Engineer: A phenylalanine at the very end of the target's chain marks the site this binder faces. The target is a cyanobacterial response regulator with a CheY-like receiver domain and an HTH DNA-binding domain, though this sequence may cover only part of it.

Target: MESLTSTMIILSIDGQVQSMTQKAEQLLHQYLSFSHGQTSLPYLLQQWVKHQVSALWQPHGIPFLPRPLALEQEGRRLSICFQADEGTEQIYLQLEETQAARFSPESLEMLGLTKREAEVLFWSAKDESSKVIARRLGIREGTVKKHLENIRNKFGVQTRLAAVMYALEKLGLVNF

Starting minibinder, 74 residues: SSEEKVDKIYDVVKQALSQPDQVGYTKEKLDELGINLSEKDIQDIMDFIDKQGPLEPFIKTVIRGILAEVAKEQ

How do they meet?

Analyst: The binder's third and fourth helices and their connecting loop face target F103, the stretch from A125 to D127, and the tail from G172 to F176. All structures and outcomes here are computed predictions, untested by experiment. Each mutant is compared with the parent sequence, meaning the best design so far.

Engineer: Take P to V at position 57, in helix 4, where the proline rests against target K126.

Analyst: That is predicted to be harmful, so P57 stays. The mutant has no reliable placement on the target. Valine's branched side chain may fit poorly at the start of this helix.

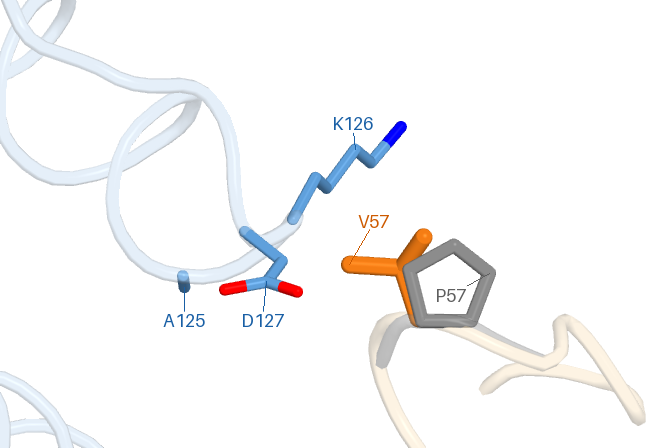
P to V at position 57, with the old side chain gray, the new one orange, and target A125, K126 and D127 blue. The close-ups each come from a single predicted structure, whose polar contacts are dashed; the text counts only contacts that most of the models share.

Engineer: What about E to K at position 69? This helix 4 glutamate lies against target F176.

Analyst: The mutation is predicted to be very helpful and enters the parent sequence. K69 still touches F176, and binder F58 gains contact with target F122. Since F176 ends the chain, lysine may suit its terminal carboxylate better than an acid does.

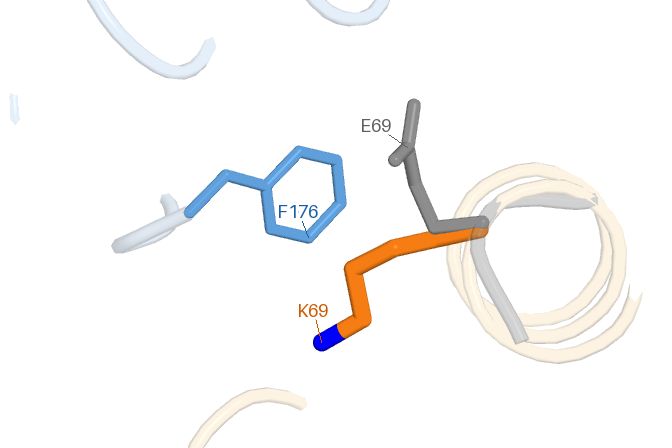
E to K at position 69, beside target F176.

Engineer: And M to E at position 46, in helix 3, where methionine only grazes target R67?

Analyst: It is predicted to be very harmful. No dependable pose emerges, so contacts cannot explain it. Perhaps methionine supports the binder's own core, where a charge would be costly.

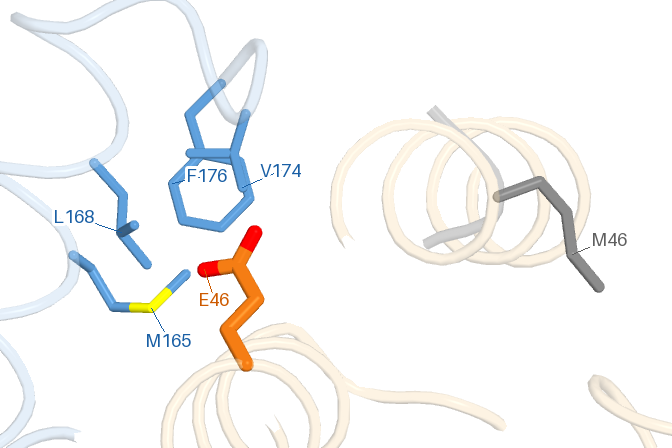
M to E at position 46, with target M165, L168, V174 and F176.

Engineer: Binder Q52, in helix 3, hydrogen-bonds to target R102 and the backbone of F103, and also leans on F103. What does Q to N at position 52 do?

Analyst: The shortening is predicted to be strongly harmful. N52 touches target L173 instead, while binder F48, F58 and V62 each lose a hydrophobic contact. The amide probably needs glutamine's length to reach the target backbone.

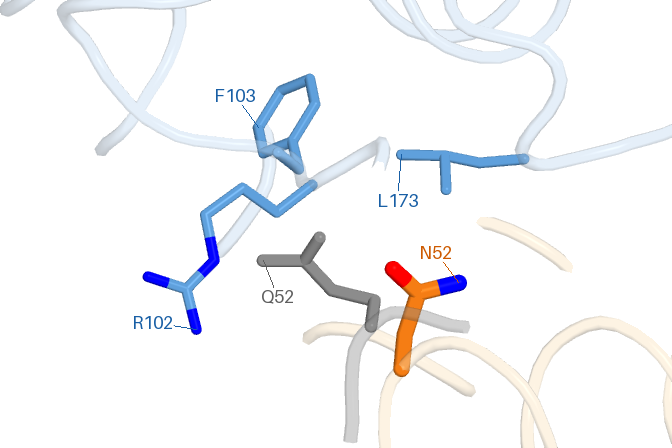
Q to N at position 52, with target R102, F103 and L173.

Engineer: Consider D to E at position 47 with K to M at position 51, both in helix 3. D47 forms a salt bridge with target R67; K51 hydrogen-bonds to the backbone of target G172 and lies along L173.

Analyst: Together they are predicted to be very harmful. E47 has no stable partner, and M51 shifts to target R77. Binder Q52 and F58 gain contacts, but packing against target F122 and V174 is lost. The interface seems to rearrange, and neither mutation can be blamed alone.

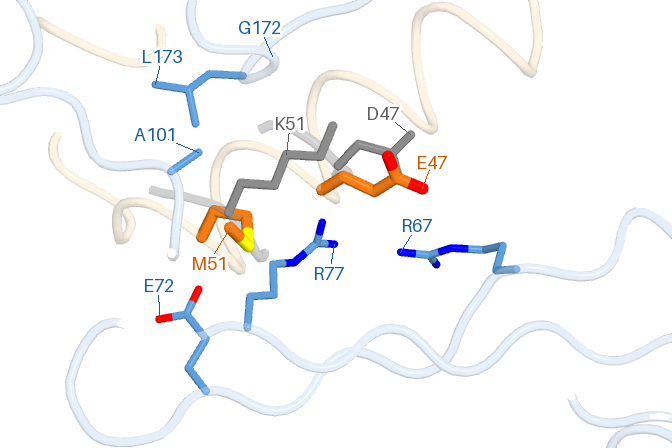
D to E at position 47 and K to M at position 51, with target R67, R77, G172 and L173.

Engineer: How does I to M at position 66 fare? This helix 4 isoleucine meets target F176.

Analyst: It is predicted to be severely harmful. M66 still reaches F176, but binder F58 loses target F122. The stiffer, branched isoleucine may hold the helix in place better.

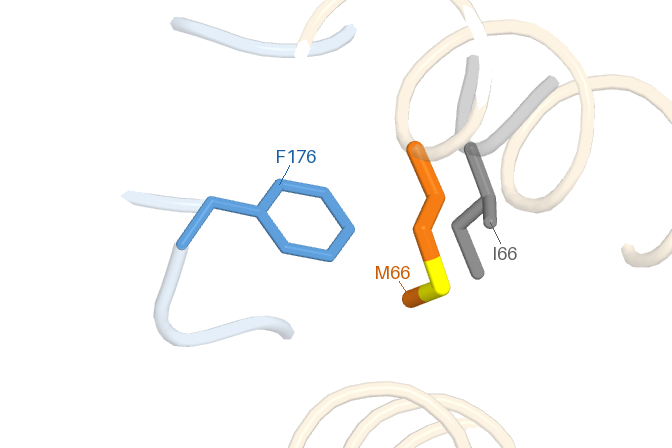
I to M at position 66, beside target F176.

Engineer: In the binder's loop, L55 just brushes target K126. What about L to E at position 55?

Analyst: This one is predicted to be helpful and is carried forward. E55 forms a salt bridge with K126, which likely outweighs binder F48 losing contact with target V174.

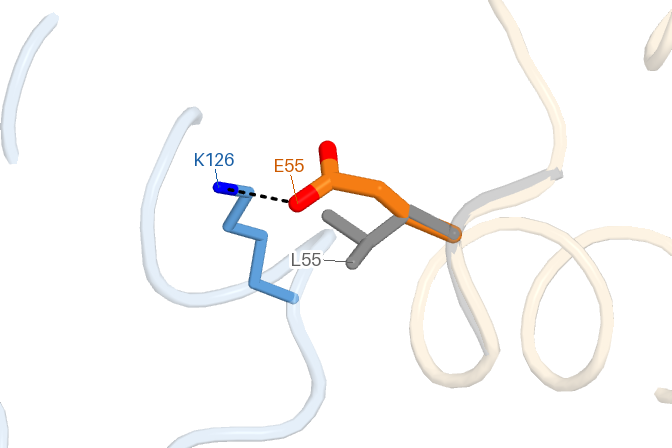
L to E at position 55, beside target K126.

Engineer: Suppose K to R at position 40 comes with K to S at position 51. These helix 3 lysines hydrogen-bond to the target backbone at N175 and G172 respectively.

Analyst: The pair is predicted to be harmless, making little difference, and the parent sequence stands. R40 sits near the like charge of target R67, and S51 has no lasting contact. Binder F48 and Q52 lose their packing on target L173 and F103, but Q52 gains L173 and binder F58 gains target L168, which may compensate.

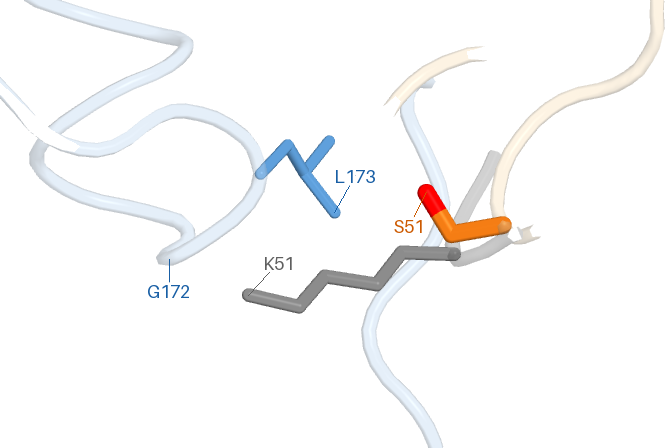
K to S at position 51, with target G172 and L173.

Engineer: What of D to Q at position 44 with P to G at position 57? D44, in helix 3, hardly reaches target N175 and F176, while P57 rests on target K126.

Analyst: The combination is predicted to be helpful, and both join the parent sequence. Q44 lies against N175 and F176 and hydrogen-bonds to the N175 backbone, a bond binder K40 gives up. G57 only skims the target, while binder T61 gains packing against target A125. Glutamine's reach or glycine's small size could be responsible; their effects are not separated.

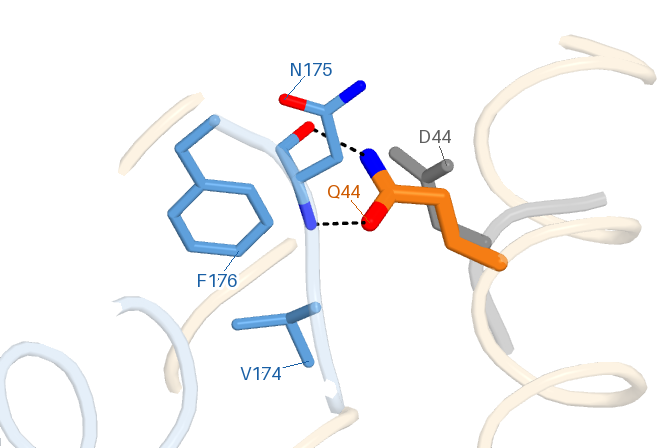
D to Q at position 44, with target V174, N175 and F176.

Engineer: Binder F58, in helix 4, sits among target F103, F122, A125 and K126. What follows from F to A at position 58?

Analyst: Removing the ring is predicted to be very harmful. A58 keeps only faint contact with A125 and K126, presumably leaving a hydrophobic pocket empty.

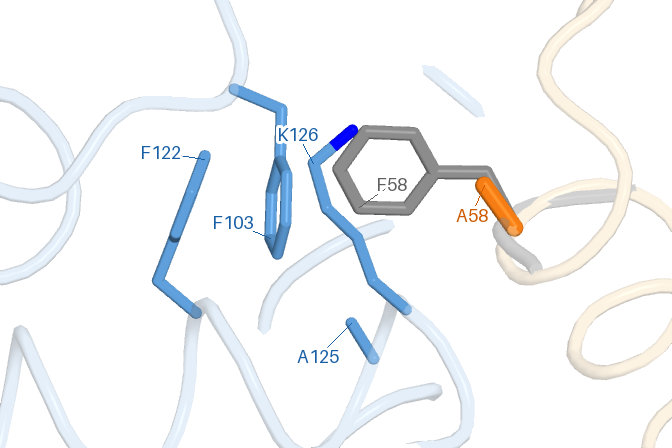
F to A at position 58, with target F103, F122, A125 and K126.

Engineer: And F to G at position 48, where the helix 3 ring covers target L173?

Analyst: That is predicted to be highly harmful. G48 scarcely reaches L173, and binder Q44 loses target F176. Glycine removes hydrophobic surface and may also loosen the helix.

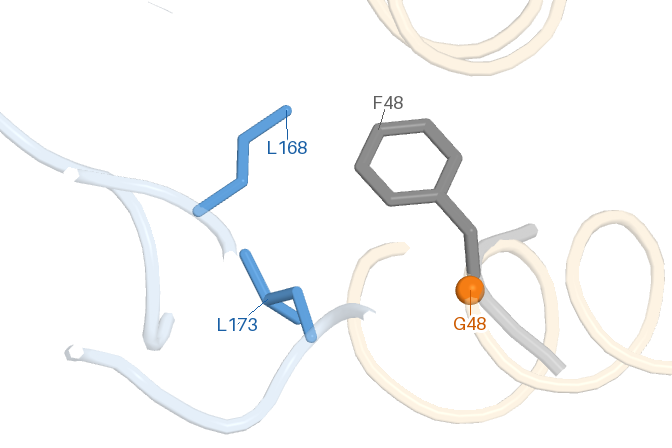
F to G at position 48, with target L168 and L173.

Engineer: What does K to Y at position 51 do, given the lysine's contacts with target G172 and L173?

Analyst: Tyrosine is predicted to be harmful here. It retains L173 but loses the G172 hydrogen bond. The serine-containing mutant loses that bond without penalty, so the ring's bulk may be part of the cost.

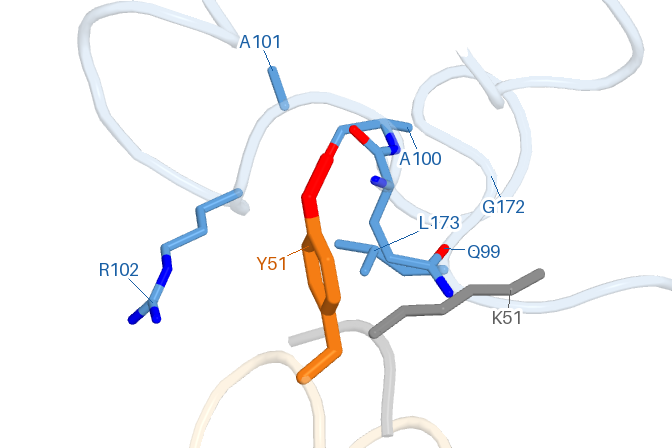
K to Y at position 51, with target Q99 through R102, G172 and L173.

Engineer: In helix 4, binder V62 touches target V174. How about V to Y at position 62?

Analyst: The mutation is predicted to be very harmful. Y62 reaches target M165, V174 and F176, but binder Q44 and F48 lose their packing against the tail. The larger residue probably wedges that part of the interface apart.

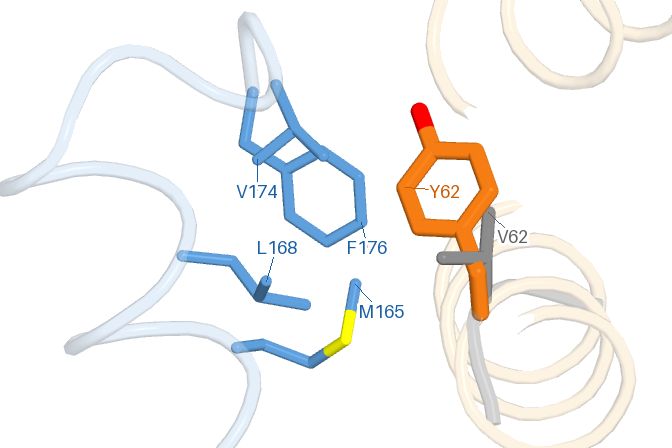
V to Y at position 62, with target M165, L168, V174 and F176.

Engineer: Back at the ring over target L173, what about F to Y at position 48?

Analyst: It is predicted to be harmful. Y48 still touches L173, so the contacts offer no explanation. The hydroxyl may be poorly accommodated in nonpolar surroundings.

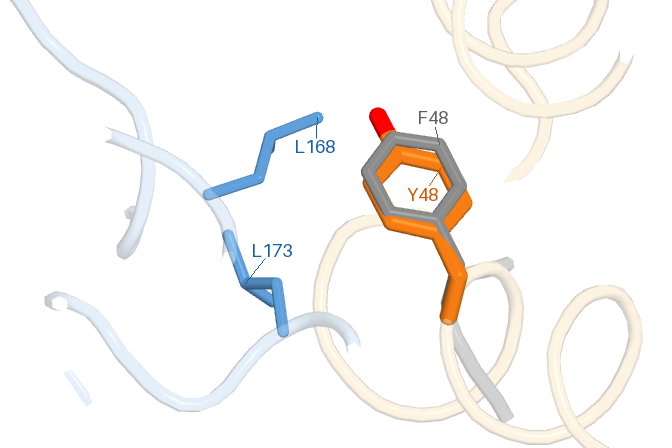
F to Y at position 48, with target L168 and L173.

Engineer: And F to Y at position 58, where the ring meets target F103, F122, A125 and K126?

Analyst: This too is predicted to be harmful. Y58 keeps all but F122, and binder T61 loses its packing against A125. The hydroxyl likely keeps the ring from seating fully.

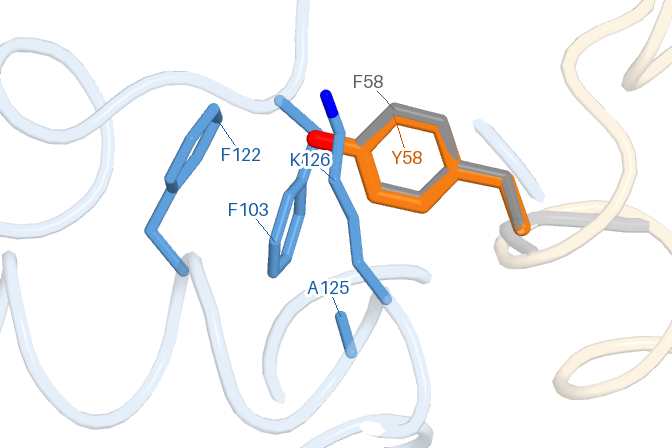
F to Y at position 58, with target F103, F122, A125 and K126.

Engineer: Binder E55 both lies against target K126 and pairs with its charge. What happens with E to D at position 55?

Analyst: The swap is predicted to be harmless, essentially neutral, so E55 stays. D55 loses the packing but keeps the salt bridge, suggesting that charge matters more than length.

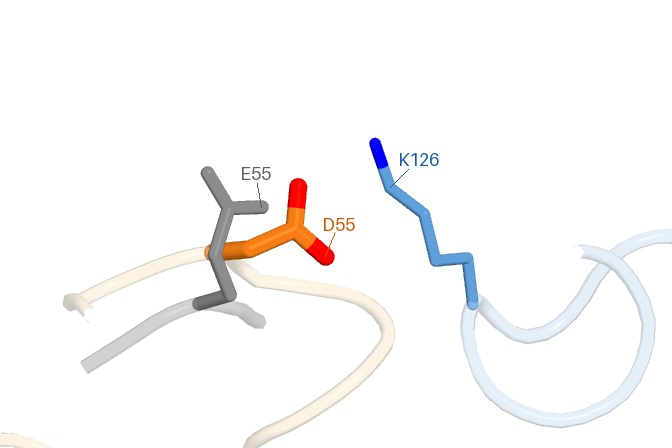
E to D at position 55, beside target K126.

Engineer: Take Q to L at position 44 with K to Y at position 51. The old residues lie along the target's tail, hydrogen-bonding to its backbone at N175 and G172.

Analyst: Jointly they are predicted to be very harmful. L44 touches target V174, N175 and F176, while Y51 touches target E72 and L173 and makes a backbone hydrogen bond with R102. Both original bonds disappear, and binder F48 loses L173. This is a larger setback than Y51 alone, suggesting that leucine's packing cannot replace the amide's bond in this setting.

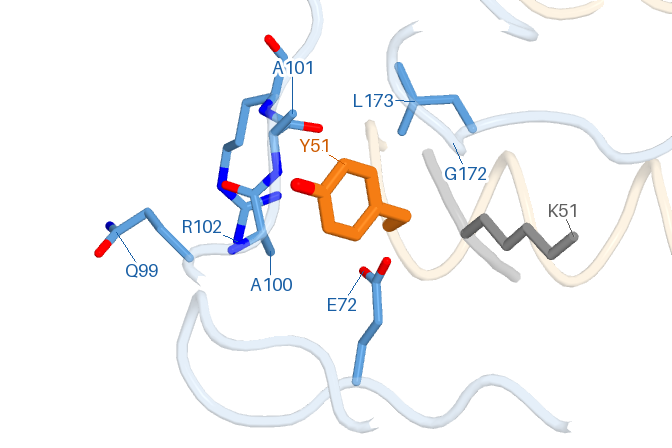
K to Y at position 51 in the double mutant, with target E72, R102, G172 and L173.

Engineer: Which design comes out best?

Analyst: The one carrying E to K at position 69, L to E at position 55, D to Q at position 44 and P to G at position 57. It is predicted to be far better than the start, with a confidently modelled interface.

Final sequence: SSEEKVDKIYDVVKQALSQPDQVGYTKEKLDELGINLSEKDIQQIMDFIDKQGPEEGFIKTVIRGILAKVAKEQ

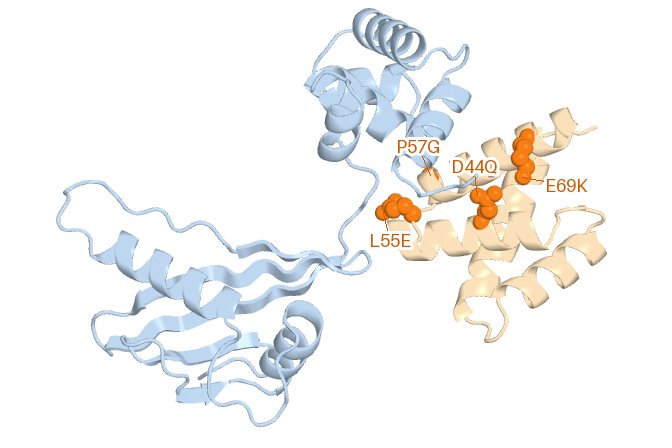
The final complex, with the target pale blue, the binder pale orange, and side chains that differ from the start as orange spheres.

Engineer: So what does this target want from a binder?

Analyst: The predictions favor a closely fitted hydrophobic center: phenylalanine at binder position 58 against target F103 and F122, another at 48 over target L173, and compact V62 and I66 against target V174 and F176.

Around it, they favor glutamines at 52 and 44 that reach the target backbone, the latter alongside glycine at 57. They also favor an acid at 55 for target K126 and lysine at 69 near the target's terminus. The best design keeps binder K51, as well as T61 and R64, which meet target A125 and D127 but are never varied.

They disfavor removing either phenylalanine ring or adding a hydroxyl to it, shortening Q52, and placing tyrosine at 51 or 62, methionine at 66, valine at 57 or glutamate at 46. A side chain that touches more of the target can still cost its neighbors their fit.